Designing a Minibinder Against a Putative Zinc-Dependent Protease

The starting design is a 70-residue minibinder that rests two helices against its target, a putative Zn-dependent protease (DUF2268) from Pseudomonadota.

Target sequence: MDAWTLHWLEASGSLAELRSDLIGEFDAAYKTVSRLIPPPRLDVLIQRLPGETIPEMGLLGRAYRSTIFSMTLDPDNPNLLPSLRTGTLHRQIVHEVHHCLRIAGPGYGWTLGEALVSEGLAGQFVRHLLGKRPRALGERRYPRRSSSFPGRPEDP

Starting binder sequence: MNLILILRMYRDSRDEEITEEELDAAKFLFEDEGYDVEEDDTYVTFRVDTPDGSFTLIYNKQTNRLRLID

Predicted structure:
Amino acid sequence: MDAWTLHWLEASGSLAELRSDLIGEFDAAYKTVSRLIPPPRLDVLIQRLPGETIPEMGLLGRAYRSTIFSMTLDPDNPNLLPSLRTGTLHRQIVHEVHHCLRIAGPGYGWTLGEALVSEGLAGQFVRHLLGKRPRALGERRYPRRSSSFPGRPEDP
Amino acid sequence: MNLILILRMYRDSRDEEITEEELDAAKFLFEDEGYDVEEDDTYVTFRVDTPDGSFTLIYNKQTNRLRLID
Repeated sequence: MDAWTLHWLEASGSLAELRSDLIGEFDAAYKTVSRLIPPPRLDVLIQRLPGETIPEMGLLGRAYRSTIFSMTLDPDNPNLLPSLRTGTLHRQIVHEVHHCLRIAGPGYGWTLGEALVSEGLAGQFVRHLLGKRPRALGERRYPRRSSSFPGRPEDP
Repeated sequence: MNLILILRMYRDSRDEEITEEELDAAKFLFEDEGYDVEEDDTYVTFRVDTPDGSFTLIYNKQTNRLRLID
């Protein structure tokens, strides 16, 4: 992955036991992006920060600039290892690469509507390259089959 | 980032005008995440339930305004 430099921010905790797996996932994501476009030049900040992740994944990606994104990992979260093994991390890397690409152009945005566009486009990028998200625990975690919603008079 | 984190960050945004492009992106994002999107002649309604809370977004097709309800 010639265009990406991985920076290991280990002052708050070592990632040595995960390093080989993480390098493999970043290399796989680099190849995935390469199928569509030349990967942009990026600095990737990889850090171990308990409690600073999305609980359902045990990780959090965040794009700071068009050239920098971080991947934060929580080793105490039981969902981290599944995220590394089931392709969740791969998807999140590709997702953050799209944010970097958008920041190089029109920007991420400031309003809820603009954020929905930026997240939706990143999701479309991931879906185009990797297909639909696998369902690990059935069809939905929180299924909703309501026949009505506020403001609709025809349904009880 | 993640849809739930976005909704939390913008929880205090009660009402704002959005474009047709922004509405289309929201429909895709909610459906791709596996959440309900309901539509009639006047409204598009987006619902999210999580262990940490629930959100409802209602888009009014007549005013082009999106409202977040918790």

Binder Ile6, Tyr10, Ala25, Phe28 and Leu29 lie along the target helix running from Leu112 to Arg127. Binder Asp32 and Glu33 form salt bridges with target Arg127 and Arg133, while the backbone of binder Met1 hydrogen-bonds to target His95, Glu96, His99 and Glu119. All structures and effects of replacements described here are computed predictions, not measurements. Each round starts from the best design so far, called the parent sequence.

Round 1. With Met1 to Ile, Glu33 to Met and Asp49 to Tyr, the predicted interface is about as stable as before. Binder residue 1 loses its hydrogen bonds, Met33 cannot keep the salt bridge to target Arg133, and residue 49 moves from target Arg144 to Tyr142. New packing elsewhere may offset the losses. The parent sequence stays.

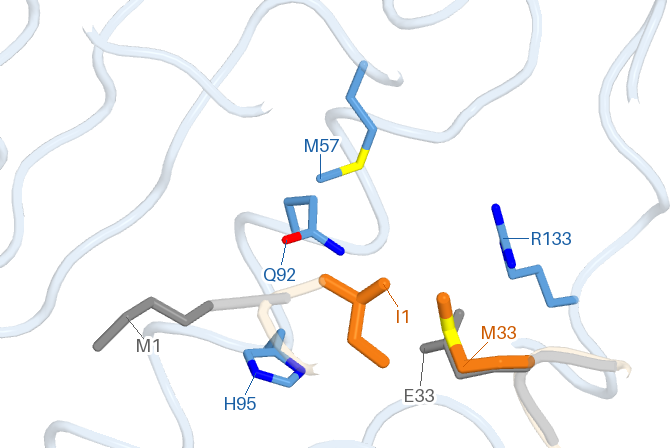
Met1 to Ile and Glu33 to Met near target His95 and Arg133, with the old binder overlaid on the new pose, old side chains gray, new ones orange and target residues blue. In every panel, a dashed line is a polar contact in that particular model; a bond that most other predictions lack is treated as absent in the text.

Round 2. For Leu3 to Tyr, Tyr35 to Asp and Arg47 to Trp, modelling gives greatly impaired binding. On the binder's third strand, Trp47 only grazes target Phe149, against which arginine packed. The binder shifts, and its Ile6 and Tyr10 lose some packing. Neither Tyr3 nor Asp35 holds a steady target contact, so any harm from them is probably indirect. All three are discarded.

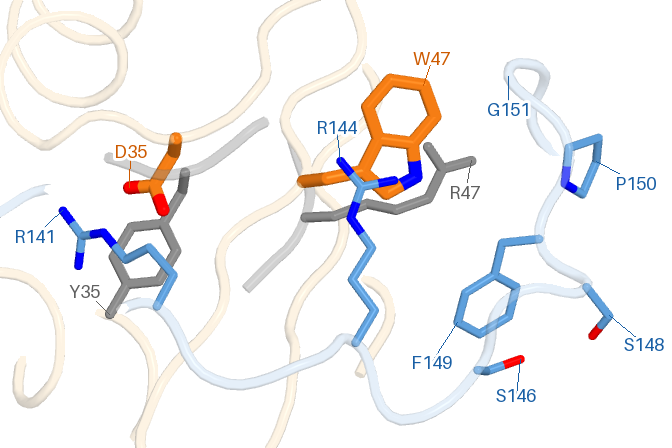
Arg47 to Trp and Tyr35 to Asp, shown with target Arg144 and Phe149.

Round 3. According to the prediction, Met9 to Leu with Asp52 to Tyr binds better than the parent sequence. Binder loop residue Asp52 sat near the like charge of target Glu56; in a shifted pose, tyrosine packs against target Pro55 and Glu56 and hydrogen-bonds to Asn79. Relief of repulsion is a plausible cause, although Leu9, which has no steady target contact, could contribute. Both are carried forward.

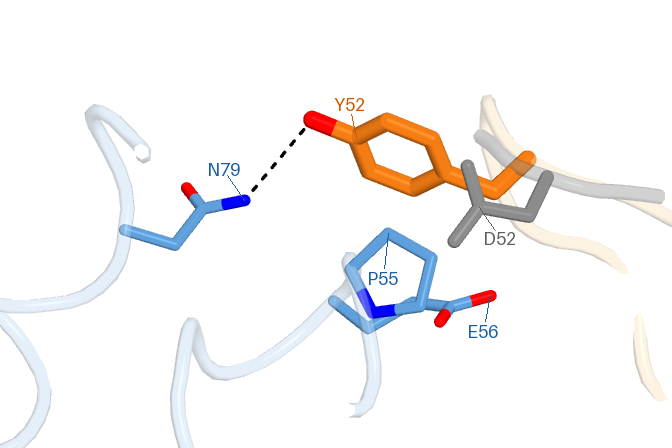
Asp52 to Tyr beside target Pro55, Glu56 and Asn79, with the old binder overlaid on the new pose.

Round 4. The variant with Glu16 to Asp, Leu57 to Val and Ile69 to Val is expected to bind more strongly. On the binder's first strand, Asp16 keeps a hydrogen bond to the target Gly113 backbone and trades one to Leu112 for one to Thr111. A short carboxylate may suit the start of this helix, where backbone amides are exposed. The valines make little or no contact. As the pose adjusts, binder Ile18 meets target Gly113 and Val117. All three replacements are kept.

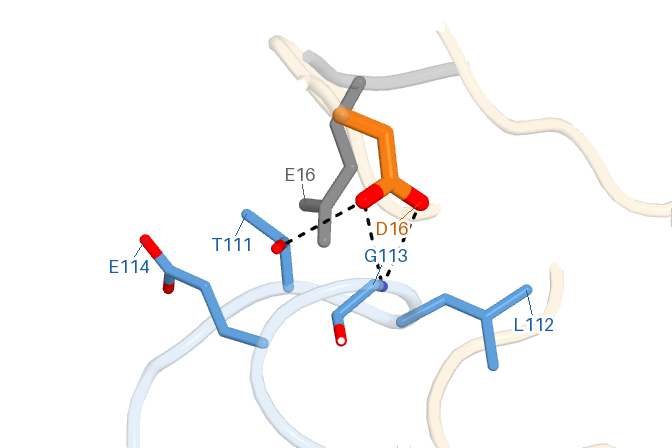
Glu16 to Asp beside target Thr111, Leu112 and Gly113, with the old binder overlaid on the new pose.

Round 5. Ile6 to Val and Tyr10 to His leave predicted binding neither stronger nor weaker. In the binder's first helix, Val6 adds contact with target Ala115, while the smaller His10 gives up target Trp110 and Ala115 but retains Thr111 and Leu112. Gain and loss may cancel, and the parent sequence stands.

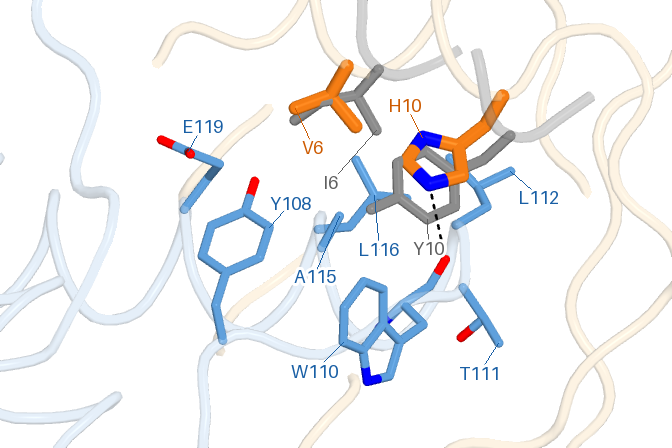
Tyr10 to His and Ile6 to Val, shown with target Trp110, Thr111, Leu112 and Ala115.

Round 6. The computed effect of Asn2 to Arg and Ile6 to Val is neutral. Binder Arg2 packs more fully against target Ile54 but brings a positive charge close to target Arg141. Binder Val6 exchanges target Glu119 for the nonpolar Ala115 and Leu116. Neither is adopted in this round.

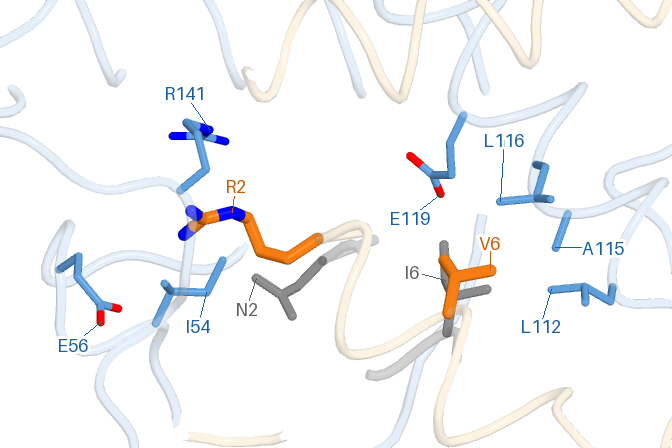
Ile6 to Val and Asn2 to Arg, shown with target Ile54, Ala115, Leu116 and Arg141.

Round 7. After Ile18 to Ala and Pro51 to Ala, the modelled interface is far less stable. Binder Ala18 no longer reaches target Gly113 and Val117, the pose shifts, and nearby Asp16 loses its hydrogen bonds. Binder Ala51 still meets target Tyr142, but may loosen a loop that proline stiffened. Either could be responsible, and both are dropped.

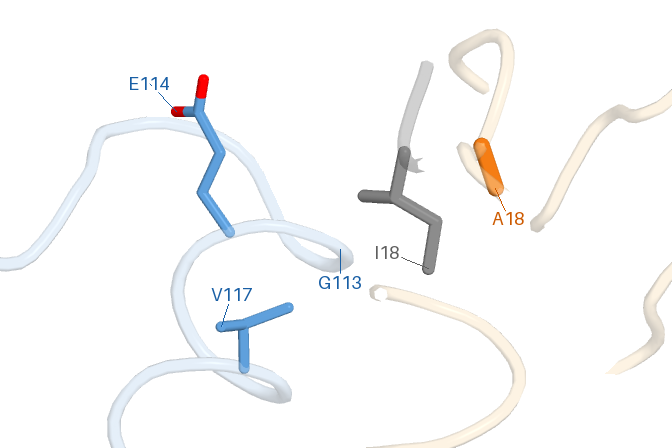
Ile18 to Ala, shown with target Gly113, Glu114 and Val117.

Round 8. For Met1 to Ile and Ala25 to His, the prediction is impaired binding. Binder Ile1 still hydrogen-bonds through its backbone. In the second helix, His25 gains a hydrogen bond to target Gln124 but loses alanine's contact with Gly120, and the binder moves. The ring may be too bulky for so close an approach. The pair is rejected.

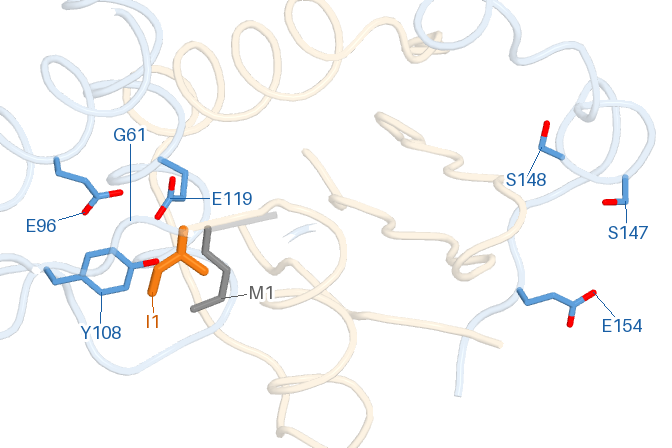
Met1 to Ile, shown with target Glu96 and Glu119.

Round 9. With Ala26 to Ile and Phe46 to Leu, the design is predicted to bind no differently from the parent sequence. Binder Ile26 lies against target Leu116 and Val117, where alanine only brushed Leu116, but its neighbour Ala25 loses Val117, perhaps cancelling the gain. Binder residue 46 stays off the interface. The parent sequence is retained.

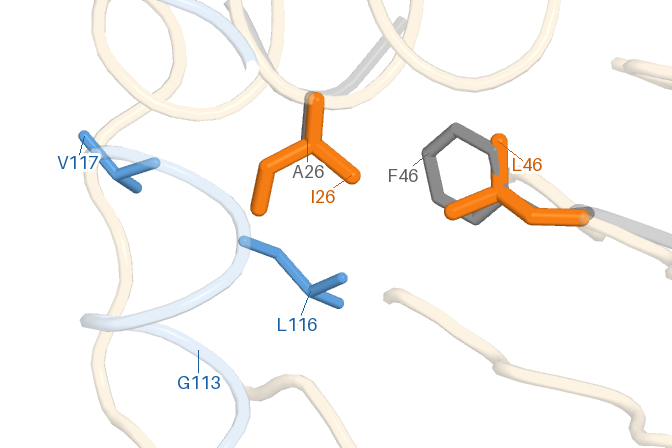
Ala26 to Ile and Phe46 to Leu, shown with target Leu116 and Val117.

Round 10. The variant with Met1 to Tyr and Leu29 to Trp is expected to bind much less strongly. Binder residue 1 loses its backbone hydrogen bond to target Glu119 and merely skims the surrounding residues. Binder Trp29 keeps leucine's partners and adds target Gly120, but the pose shifts and binder Pro51 leaves target Tyr142. Added bulk at either site may displace the binder, and neither is kept.

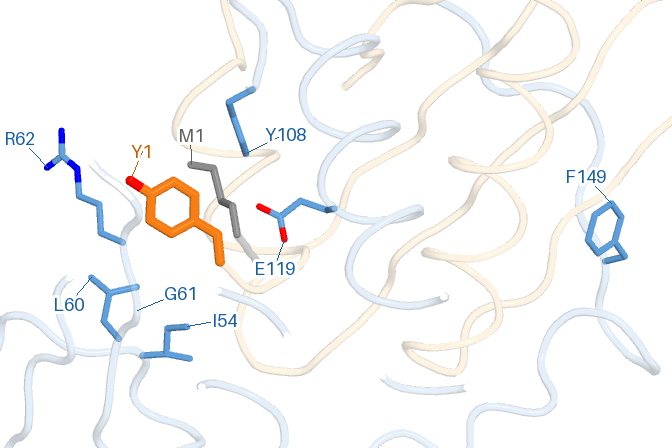
Met1 to Tyr, shown with target Leu60, Gly61, Tyr108 and Glu119.

Round 11. Arg14 to Ile and Leu68 to Met make computed binding neither stronger nor weaker. Binder loop residue 14 remains at the fringe of target Thr111, while Met68, on the last strand, settles more fully onto target Leu112. The extra contact brings no evident benefit, and the parent sequence stays.

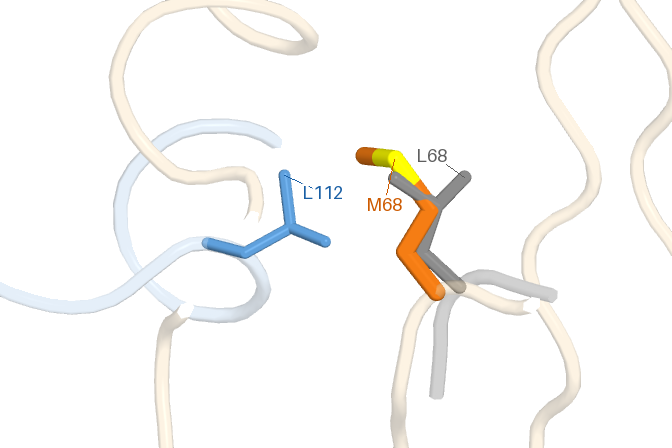
Leu68 to Met beside target Leu112.

Round 12. The predicted effect of Tyr10 to His, Ala26 to Ile and Leu29 to Ala is neutral. Binder His10 packs less widely but hydrogen-bonds to the target Leu112 backbone, and Ile26 again covers target Leu116 and Val117. Binder Ala29 gives up most of leucine's contact with target Leu116 and Glu119, which may offset those gains. The set is not adopted.

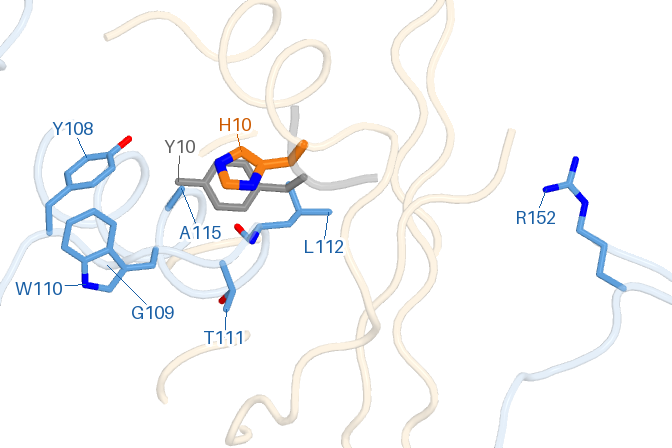
Tyr10 to His, shown with target Trp110, Thr111 and Leu112.

Round 13. After Leu9 to Trp, Asp24 to Leu and Tyr52 to Phe, the modelled interface is about as stable as before. Binder residue 9 has no lasting contact, and residue 24 only grazes target Gln124. In the current pose binder Tyr52 just brushes target Tyr142, as does phenylalanine, suggesting that the hydroxyl is dispensable. The parent sequence is unchanged.

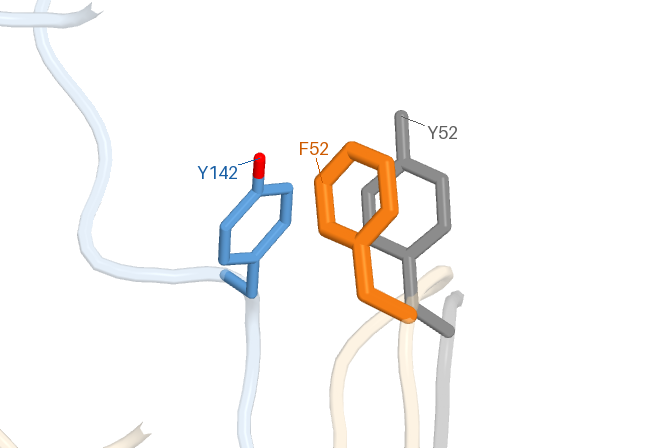
Tyr52 to Phe near target Tyr142.

Round 14. For Asp16 to Glu and Pro51 to Leu, modelling gives severely impaired binding. The longer binder Glu16 keeps the hydrogen bond to target Thr111, but loses that to Gly113 and approaches the like charge of Glu114. Binder residue 51 moves from target Tyr142 to Arg145 as the pose shifts. Both changes could hurt, and both are discarded.

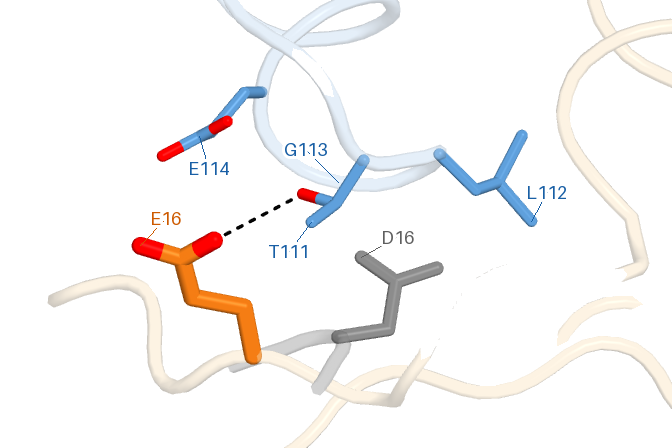
Asp16 to Glu, shown with target Thr111, Gly113 and Glu114.

Round 15. According to the prediction, Ile6 to Val, Tyr10 to His and Ala26 to Ile together give better binding than the parent sequence. Binder Val6 adds target Ala115 and Leu116, His10 retains target Thr111 and Leu112, and Ile26 covers target Leu116 and Val117. The binder's Met1 backbone exchanges target Glu119 for His95 and Glu96. These replacements were neutral when split between rounds 5 and 9, so they appear to cooperate, perhaps by enclosing Leu116 between the two binder helices. All three are carried forward.

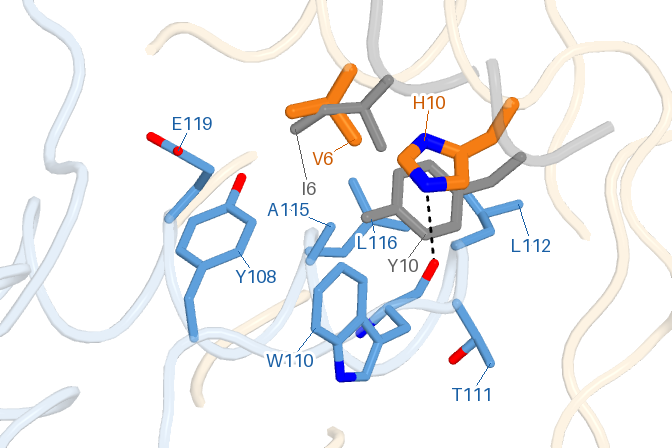
Tyr10 to His and Ile6 to Val, shown with target Thr111, Leu112, Ala115 and Leu116.

Round 16. The variant with Gly34 to Ala and Pro51 to Val is expected to bind far less strongly. Binder Val51 meets target Arg133 instead of Tyr142, and residue 34 drifts from target Arg135 toward Arg144. Binder Val6 loses target Leu116, and Asp16 its bond to target Thr111. Glycine and proline often set loop shape, so replacing them may reposition the whole binder. Neither replacement is kept.

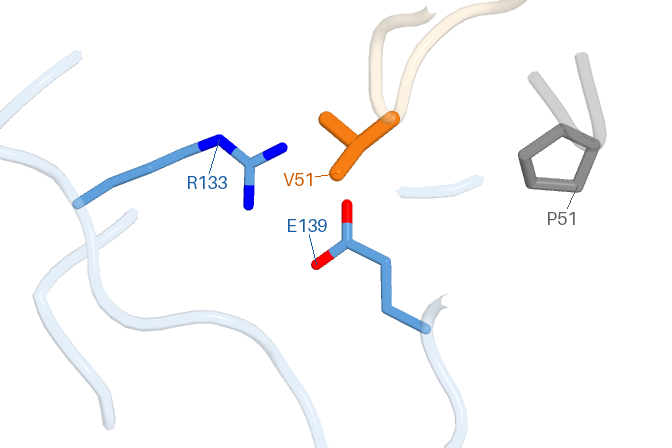
Pro51 to Val near target Arg133 and Glu139, with the old binder overlaid on the new pose.

The best design comes from round 15 and includes the replacements of rounds 3 and 4. It is predicted to bind far better than the starting design, and its interface is modelled with confidence.

Final binder sequence: MNLILVLRLHRDSRDDEITEEELDAIKFLFEDEGYDVEEDDTYVTFRVDTPYGSFTVIYNKQTNRLRLVD

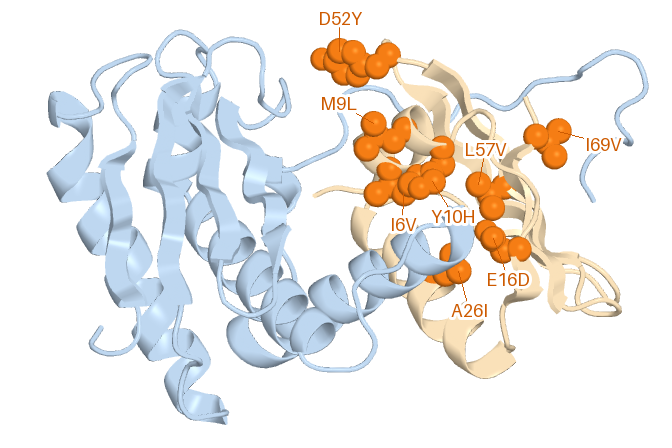
The final complex, with the target pale blue, the binder pale orange and side chains that differ from the start as orange spheres.

The predictions favor a binder that fits closely along the target helix from Leu112 to Arg127. Medium-sized nonpolar side chains at binder positions 6, 26 and 29 gather around target Leu116, with His10 and Ile18 near the start of that helix, a small Ala25 against target Gly120, and Phe28 farther along. Acidic binder residues secure both ends: the short Asp16 at target Thr111 and Gly113, and Asp32 and Glu33 at target Arg127 and Arg133. Outside this patch, the binder's Met1 backbone bonds to target Gly61, His95 and Glu96, its Asp36 pairs with target Arg144, and its Pro51 rests on target Tyr142.

The predictions argue against replacing binder Pro51, since every variant that does so fares far worse, although each carries a second change. With the same caution, they disfavor trimming Ile18, placing rings at binder positions 1, 25 or 29, and bringing acidic side chains close to target Glu56 or Glu114. They favor modest packing changes made together on both binder helices, even when those changes look neutral apart.